The target is the nucleoid-associated protein DD384_02910, from the Terrabacteria group.

Target sequence: MNQMQQMLQQAQKMQRQLQKAHAELDTKEFTVEKAGLVTVVLTGDKKVKSISIDKDALNPDDAEMVQDTIIAAINEAIDQITEANNKIDEEITGRSGGLF

Starting antibody Fv, numbered sequentially along each chain: VH: DVQLQESGPSLVKPSQTLSLTCSVTGDSVTNGHWSWIRKFPGNRLEYMGYVSKSGIQYYNPSLKSRISITRDTSKNQYYLDLNSVTTEDTATYYCANEPMRYWGQGTLVTVSA VL: DIVLTQSPATLSVTPGNSVSLSCRASQSLGYDLHWYQQKSHESPRLLIKAAKFRLSGIPSRFSGSGSGTDFTLSINSVETEDFGMYFCQQTLNENQTFGGGTKLEIK

Folding the sequences together gives this model.
Amino acid sequence: MNQMQQMLQQAQKMQRQLQKAHAELDTKEFTVEKAGLVTVVLTGDKKVKSISIDKDALNPDDAEMVQDTIIAAINEAIDQITEANNKIDEEITGRSGGLF
Amino acid sequence: DVQLQESGPSLVKPSQTLSLTCSVTGDSVTNGHWSWIRKFPGNRLEYMGYVSKSGIQYYNPSLKSRISITRDTSKNQYYLDLNSVTTEDTATYYCANEPMRYWGQGTLVTVSA
Amino acid sequence: DIVLTQSPATLSVTPGNSVSLSCRASQSLGYDLHWYQQKSHESPRLLIKAAKFRLSGIPSRFSGSGSGTDFTLSINSVETEDFGMYFCQQTLNENQTFGGGTKLEIK
């Protein structure tokens, strides 16, 4: 087996390791609670699984505040998911800043 | 109906590791964020960090190199480890859930030679 | 770190009178500000979350107001059980901080 073929095999192994690690992460839950009013749960594939709103904030006068809080909570969870994906890429490839 | 209780030594020598346990009843440590807070002499409160529902940790940057917060879901407990303590770490230590609706009673830890 | 400045440091009041406690933040918090009471030899007790939402079981004489950088905890007709320390806490980000506290004491 020549050096080019060995490099291709190592790249394919790395690709399989990345795919497995990201697939495992896709099912992991990321929970963010914001302001003591909103709890969001996302899965690692960045899908929203649930939103829970404190009953004391469920009135018309607080609607805009609740909406802003939900947005902030979801964006924070997405940031955590992104960081987790970047750490997987770094651990498997030895490179910072994600995969190219 | 959620109760938290701190346990551990009340006296720790400088340079040692301070280790505390929070025992939780009435809820699961896999349900929400579980934090450690300390109160220094003079009534100053410091947020130390948490372990999240999914087992992710956050640590106060001022403690980052010395602190570890872990949990044991089978015992429904979570833990504080603070390395290399000095007399400045003398404080009352509290465990609490997020958004800190429930607090333990607090345990005074004195760091003294 | 976000600095929370509580004033006054000590507030002396006769029971039956009303008081206001101030918490000012070094940057805008929106509504990510919470109020705690701590009596002697007790753990902190959450009174108000998200600047204005009183928790279940907290007497209606407690109310919170404000947003951004200026927050107020009001106690209408202070009762003898209300004396103790009051802290504000910000949770805008994970680097949470507390104010230095206001001691509410009998005049």

Every structure and effect described here comes from computational prediction, not from measurement.

## Round 1

VH Ile56 rests on target Phe30, and VH Glu98 grazes target Glu33. VL Lys49 touches target Gly36 and Leu37, hydrogen-bonds to the Gly36 backbone and forms a salt bridge with Asp54. What does VH I56S + VH E98V + VL K49S do?

Result: Predicted binding is reduced, and no reliable pose emerges. Losing the lysine's bonds is a plausible cause, though any of the three mutations could contribute.

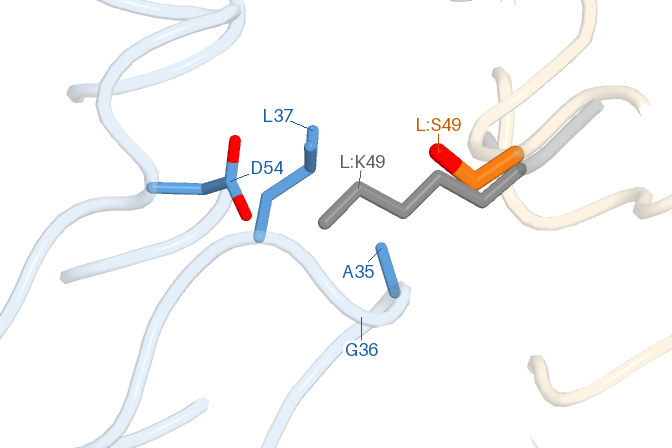
VL K49S overlaid on the earlier pose near target Gly36 and Asp54, with the old side chain gray, the new one orange and target residues blue. Only one of the repeated predictions is pictured each time, with dashes for its possible hydrogen bonds; some don't hold up in repeat predictions, and the text doesn't count them.

## Round 2

VL Tyr31 lies against target Met65. How does VL Y31K fare?

Result: Predicted affinity decreases, and the binder's placement becomes uncertain. Methionine probably prefers an aromatic face to a charged neighbor.

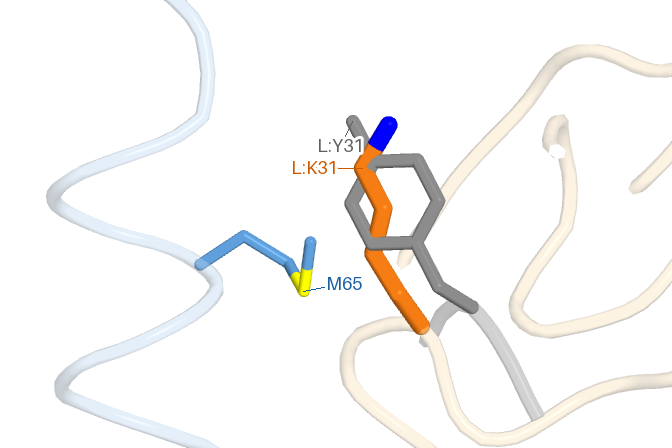
VL Y31K beside target Met65.

## Round 3

VH Glu98 only brushes target Glu33. What happens with VH E98Y?

Result: The modelled interaction gets stronger, making this the current lead. The tyrosine packs against target Glu33, and VL Asp32 gains a salt bridge to target Lys34. The mutation likely replaces repulsion between two acids with useful packing.

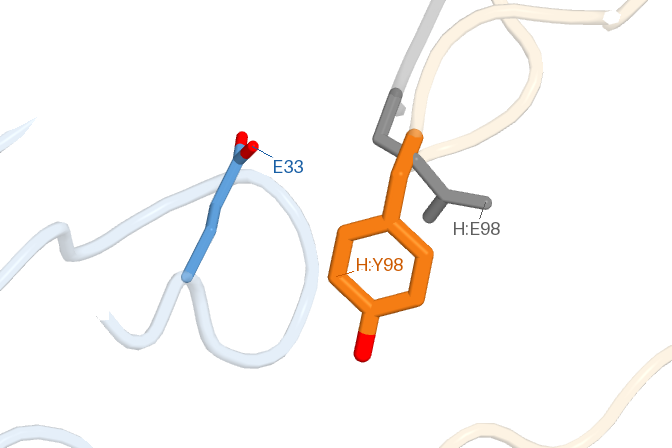
VH E98Y beside target Glu33.

## Round 4

VH Lys53 grazes target Thr31, while VL Glu94 sits near the like-charged target Glu76. VL Phe53 covers target Leu37, Asp56, Ala57, Asp62 and Met65. What follows from VH K53G + VL F53Y + VL E94R?

Result: Predicted affinity increases, and all three mutations are kept. VH Gly53 has no stable contact, but VL Tyr53 hydrogen-bonds to target Asp62 while retaining the other packing. VL Arg94 touches target Gln80 and forms a salt bridge with Glu83. Both VL changes plausibly suit this acidic surface, though their shares cannot be separated.

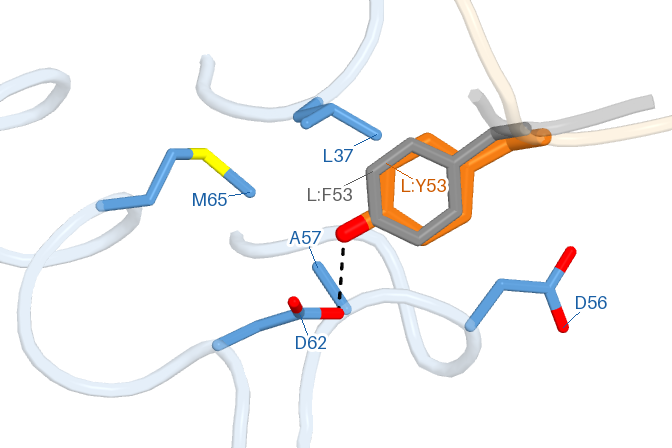
VL F53Y among target Leu37, Asp56, Ala57, Asp62 and Met65.

## Round 5

In the current lead, VH Tyr98 packs against target Glu33 and bonds to its backbone. VL Asp32 pairs with target Lys34 and bonds to the Ala35 backbone, and VL Tyr53 bonds to target Asp62. How does VH Y98R + VL D32W + VL Y53F compare?

Result: Predicted binding is about unchanged, so the current lead stays. VH Arg98 keeps the backbone bond, VL Trp32 spreads over target Lys34, Ala35, Thr69 and Ala72, and VL Phe53 loses the bond to Asp62. New contacts may offset the lost polar ones.

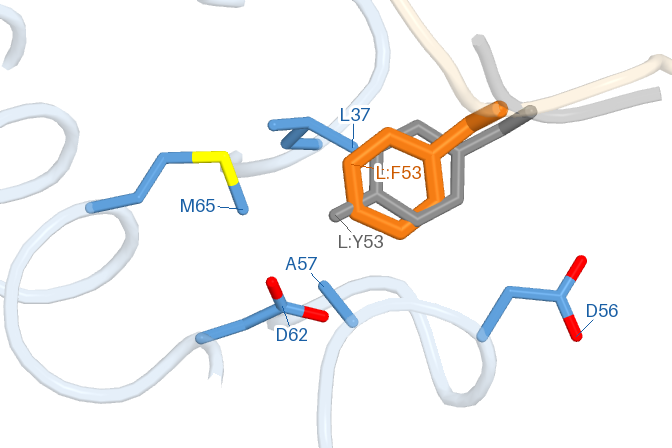
VL Y53F near target Leu37, Asp62 and Met65.

## Round 6

VH Pro99 skims target Glu33, VL Tyr53 spans the patch around target Leu37 and Met65, and the VL Leu92 backbone bonds to target Lys34. What does VH P99A + VL Y53L + VL L92I do?

Result: The modelled interaction gets weaker. VL Ile92 keeps its backbone bond and VH Ala99 gains one to target Glu33, but VL Leu53 reaches only target Leu37. Lost aromatic coverage may be responsible, although the VH Tyr98 hydrogen bond and VL Asp32 salt bridge also disappear.

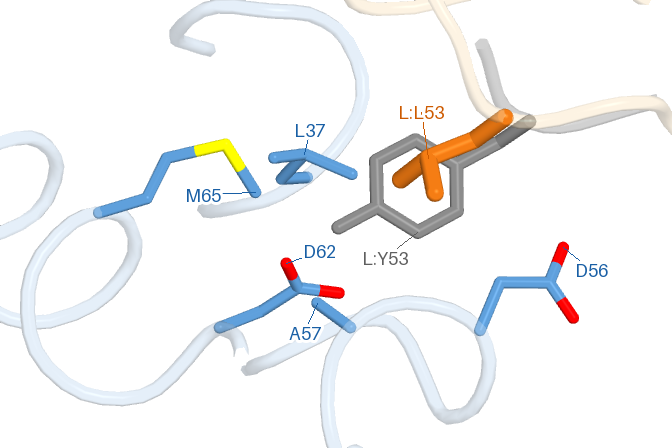
VL Y53L near target Leu37, Asp62 and Met65.

## Round 7

VH Ile56 leans on target Phe30. Does VH I56L matter?

Result: Predicted affinity holds roughly steady, and isoleucine stays. Leucine meets the same ring, suggesting that the exact branching is unimportant.

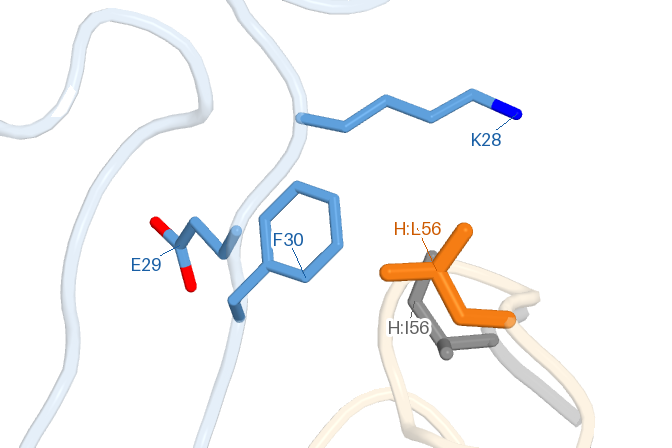
VH I56L beside target Lys28, Glu29 and Phe30.

## Round 8

VH I56T puts a smaller, polar residue where isoleucine meets target Phe30. What is the effect?

Result: Predicted binding is essentially unchanged, and the mutation is not kept. Threonine makes no lasting contact, while VH Pro99 picks up target Gly36. The Phe30 contact appears dispensable in this design.

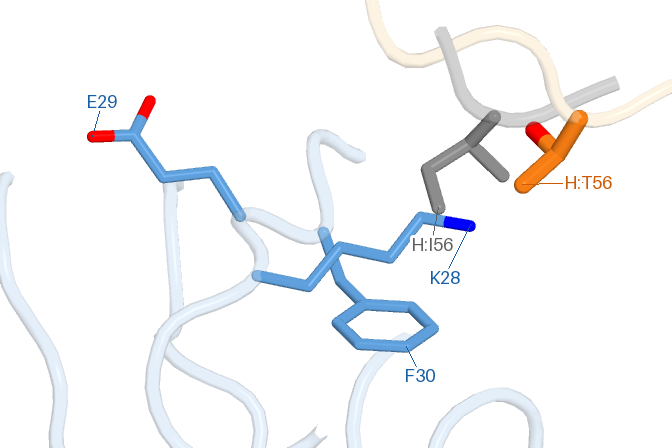
VH I56T beside target Lys28, Glu29 and Phe30.

## Round 9

VL Tyr31 contacts target Met65. What does an acid do here, in VL Y31E?

Result: Predicted affinity decreases sharply, with no dependable pose. Since lysine also lowers it, losing the ring is the likely shared problem. The target's many acids may make glutamate costlier still.

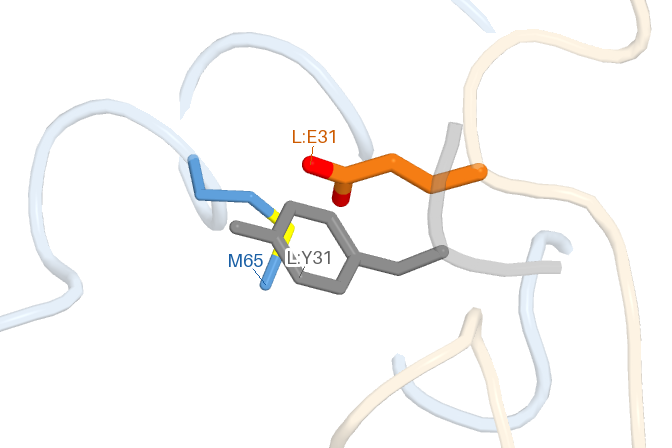
VL Y31E beside target Met65.

## Round 10

VH Ile56 touches target Phe30, VL Lys49 bonds to target Gly36 and Asp54, and VL Thr91 brushes target Lys34. How does VH I56E + VL K49Y + VL T91Q fare?

Result: The modelled interaction gets much weaker, and the new contacts cannot be trusted. Tyrosine cannot replace the lysine's salt bridge, which may explain part of the drop.

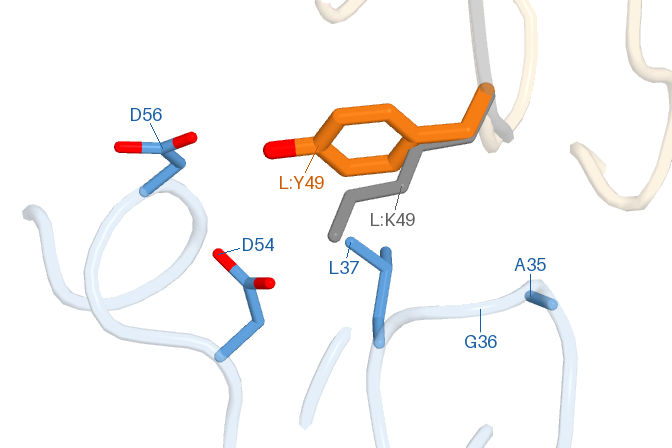
VL K49Y overlaid on the earlier pose near target Gly36, Asp54 and Asp56.

## Round 11

VH Ser54 bonds to the backbone of target Glu29, VL Lys49 to target Gly36 and Asp54, and VL Tyr53 to target Asp62. What comes of VH S54R + VL K49H + VL Y53F?

Result: Predicted binding is greatly reduced, leaving no clear pose. VL Phe53 is tolerated in earlier designs, so suspicion falls on the other two mutations. Histidine is shorter than lysine and mostly neutral, while arginine is far bulkier than serine.

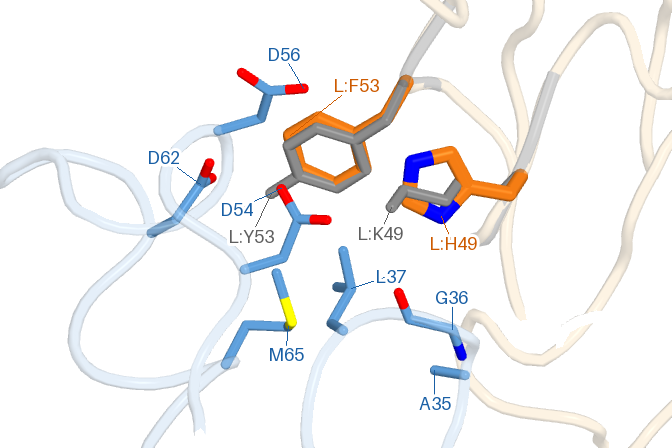
VL K49H + VL Y53F overlaid on the earlier pose near target Gly36, Asp54 and Asp62.

## Round 12

VL Ala50 nestles against target Ala35 and Leu37. What does adding a hydroxyl through VL A50S do?

Result: The mutation is expected to reduce affinity. Serine keeps both contacts and adds a hydrogen bond to the target Ala35 backbone, so the contacts do not explain the loss. Perhaps stripping water from the hydroxyl costs more than the bond repays.

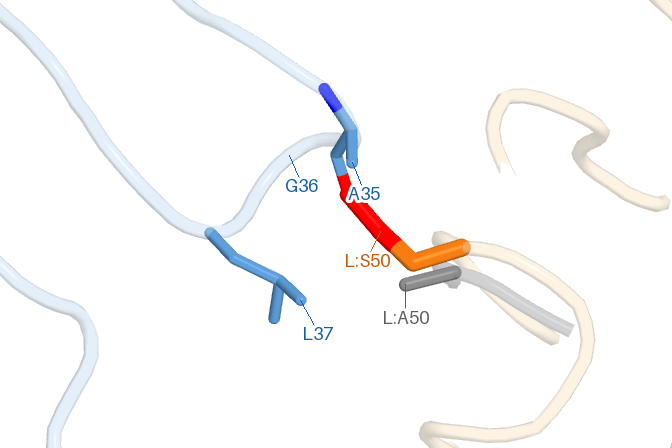
VL A50S beside target Ala35, Gly36 and Leu37.

## Round 13

VH Ile56 sits on target Phe30. How does a long, positive side chain fare in VH I56R?

Result: Predicted affinity decreases. Arginine still meets Phe30, but VH His33 and VH Ser54 lose their bonds to the target backbone at Thr31 and Glu29. It seems to disturb its neighbors' fit along this strand.

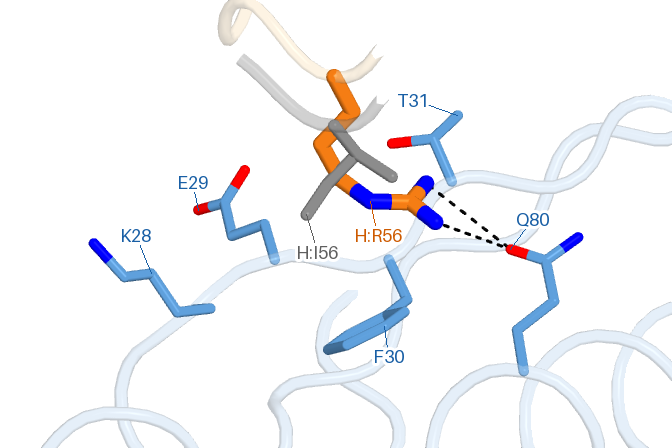
VH I56R near target Glu29, Phe30 and Thr31.

## Round 14

The methyl group of VL Ala50 touches target Ala35 and Leu37. What happens when VL A50Y puts a ring there?

Result: The modelled interaction gets far weaker, and no convincing pose remains. Tyrosine is probably too large. Together with the serine result, this suggests a tight, nonpolar site.

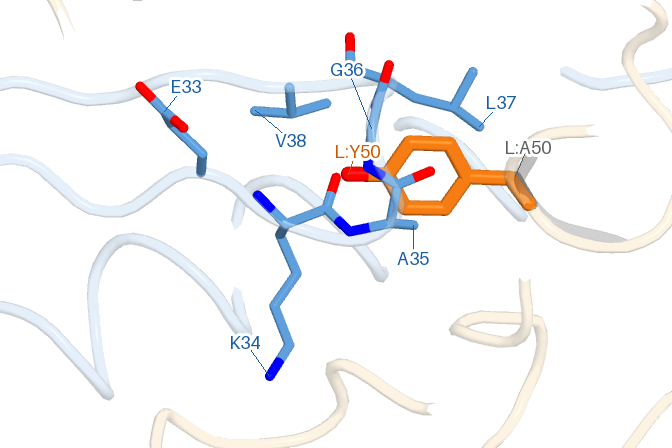
VL A50Y overlaid on the earlier pose near target Ala35, Gly36 and Leu37.

## Round 15

VH His33 packs against target Thr31 and bonds to its backbone, VH Pro99 skims target Glu33, and the VL Leu92 backbone bonds to target Lys34. What does VH H33L + VH P99G + VL L92F do?

Result: Predicted binding is greatly improved, and this becomes the current lead. VH Leu33 keeps the packing without the bond, while VH Gly99 and VL Phe92 match their predecessors' contacts. VH Ser54 gains packing against target Lys28 and Glu29, but the VH Tyr98 hydrogen bond and VL Asp32 salt bridge are lost. The loops may settle more favorably, yet these contacts neither explain so large a gain nor single out one mutation.

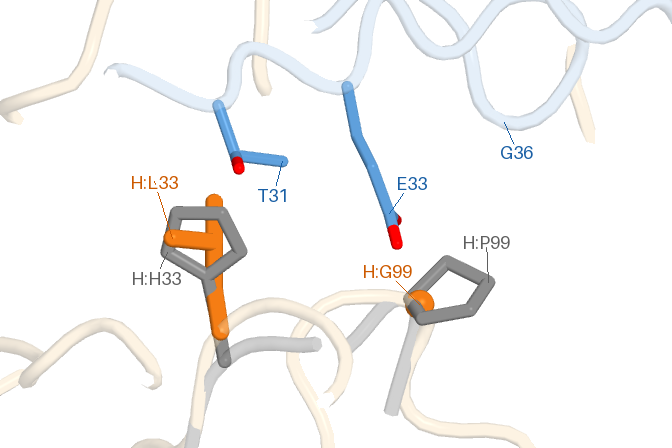
VH H33L + VH P99G near target Thr31, Glu33 and Gly36.

## Round 16

VL Lys49 bonds to target Gly36 and Asp54, the VL Phe92 backbone bonds to target Lys34, and VL Arg94 engages target Gln80 and Glu83. How does VL K49R + VL F92L + VL R94V compare?

Result: The combination is expected to reduce affinity. VL Arg49 keeps the lysine's bonds and adds a salt bridge to target Asp56, and VL Leu92 retains the backbone bond. VL Val94, however, only grazes target Glu76. Losing the Glu83 salt bridge may outweigh any gain, though the other mutations could also carry a cost.

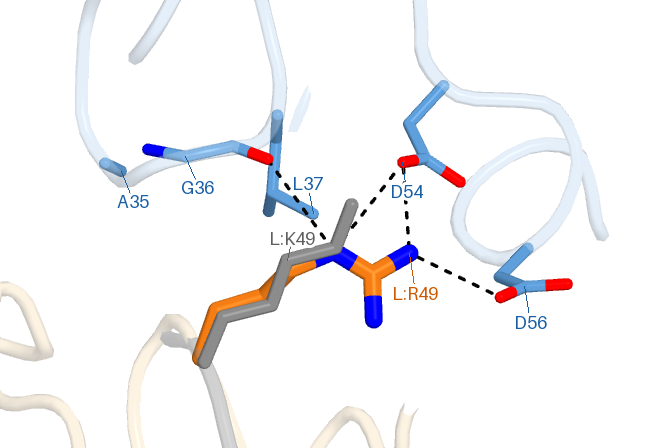
VL K49R near target Gly36, Asp54 and Asp56.

## Round 17

VH Ile56 now touches both target Lys28 and Phe30. What does shortening it with VH I56A do?

Result: The modelled interaction gets weaker. Alanine has no stable contact, and VH Ser54 loses its packing against target Lys28 and Glu29. Given the earlier tolerance of threonine, alanine may be too small to support the loop, or the position may matter more in this lead.

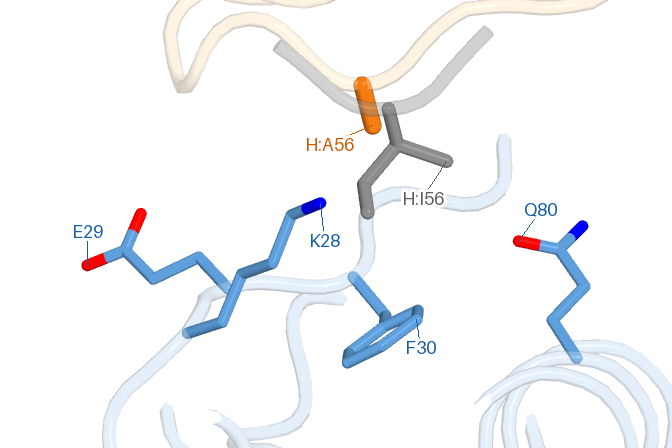
VH I56A near target Lys28, Glu29 and Phe30.

## Round 18

VH Ile56 meets target Lys28 and Phe30, VL Ala50 meets target Ala35 and Leu37, and VL Arg94 meets target Gln80 and Glu83. What follows from VH I56W + VL A50M + VL R94L?

Result: Predicted affinity decreases steeply, and the pose is unresolved. Crowding at VL position 50 and the lost salt bridge are plausible causes, while the tryptophan's own effect is unknown.

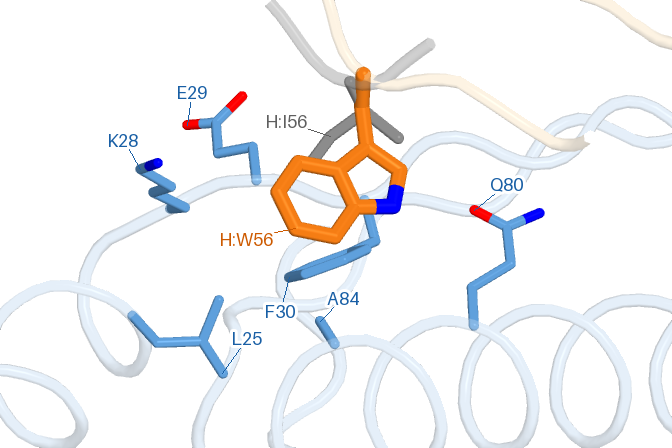
VH I56W near target Lys28, Phe30 and Gln80.

## What the predictions favor

The best design comes from round 15, with predicted binding greatly improved over the start. It carries VH H33L + K53G + E98Y + P99G and VL F53Y + L92F + E94R.

Final sequence: VH: DVQLQESGPSLVKPSQTLSLTCSVTGDSVTNGLWSWIRKFPGNRLEYMGYVSGSGIQYYNPSLKSRISITRDTSKNQYYLDLNSVTTEDTATYYCANYGMRYWGQGTLVTVSA VL: DIVLTQSPATLSVTPGNSVSLSCRASQSLGYDLHWYQQKSHESPRLLIKAAKYRLSGIPSRFSGSGSGTDFTLSINSVETEDFGMYFCQQTFNRNQTFGGGTKLEIK

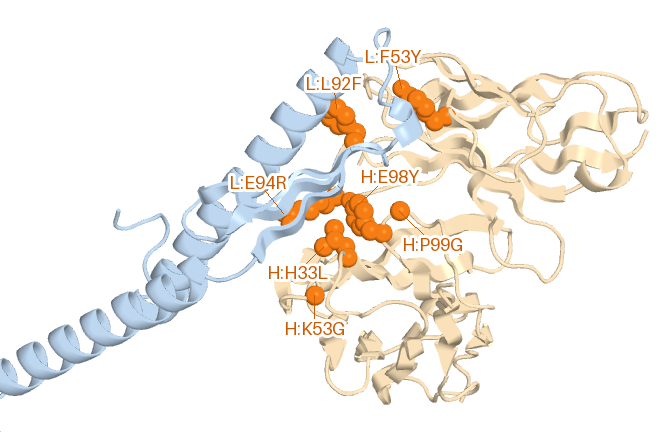
The final complex, with the target pale blue, the binder pale orange and side chains that differ from the start as orange spheres.

Around target Ala35 to Leu37, the predictions favor a small, nonpolar VL Ala50 and a positive VL Lys49 that also reaches target Asp54. Target Met65 appears to want aromatic partners at VL positions 31 and 53. Positive side chains complement the target's acids, with VL Lys52 at Asp62 and VL Arg94 at Glu83.

Along target Lys28 to Glu33, they favor VH Tyr98 over glutamate, a medium-sized, uncharged residue at VH position 56, and VH Ser54 bonded to the target backbone. VH Leu33, VH Gly99 and VL Phe92 are supported only as a set.

The predictions argue against charge at VL position 31, bulk or polarity at VL position 50, and arginine or alanine at VH position 56. Removing the positive charge at VL position 49 or 94, or the ring at VL position 53, also looks risky, although that evidence comes only from combined mutations.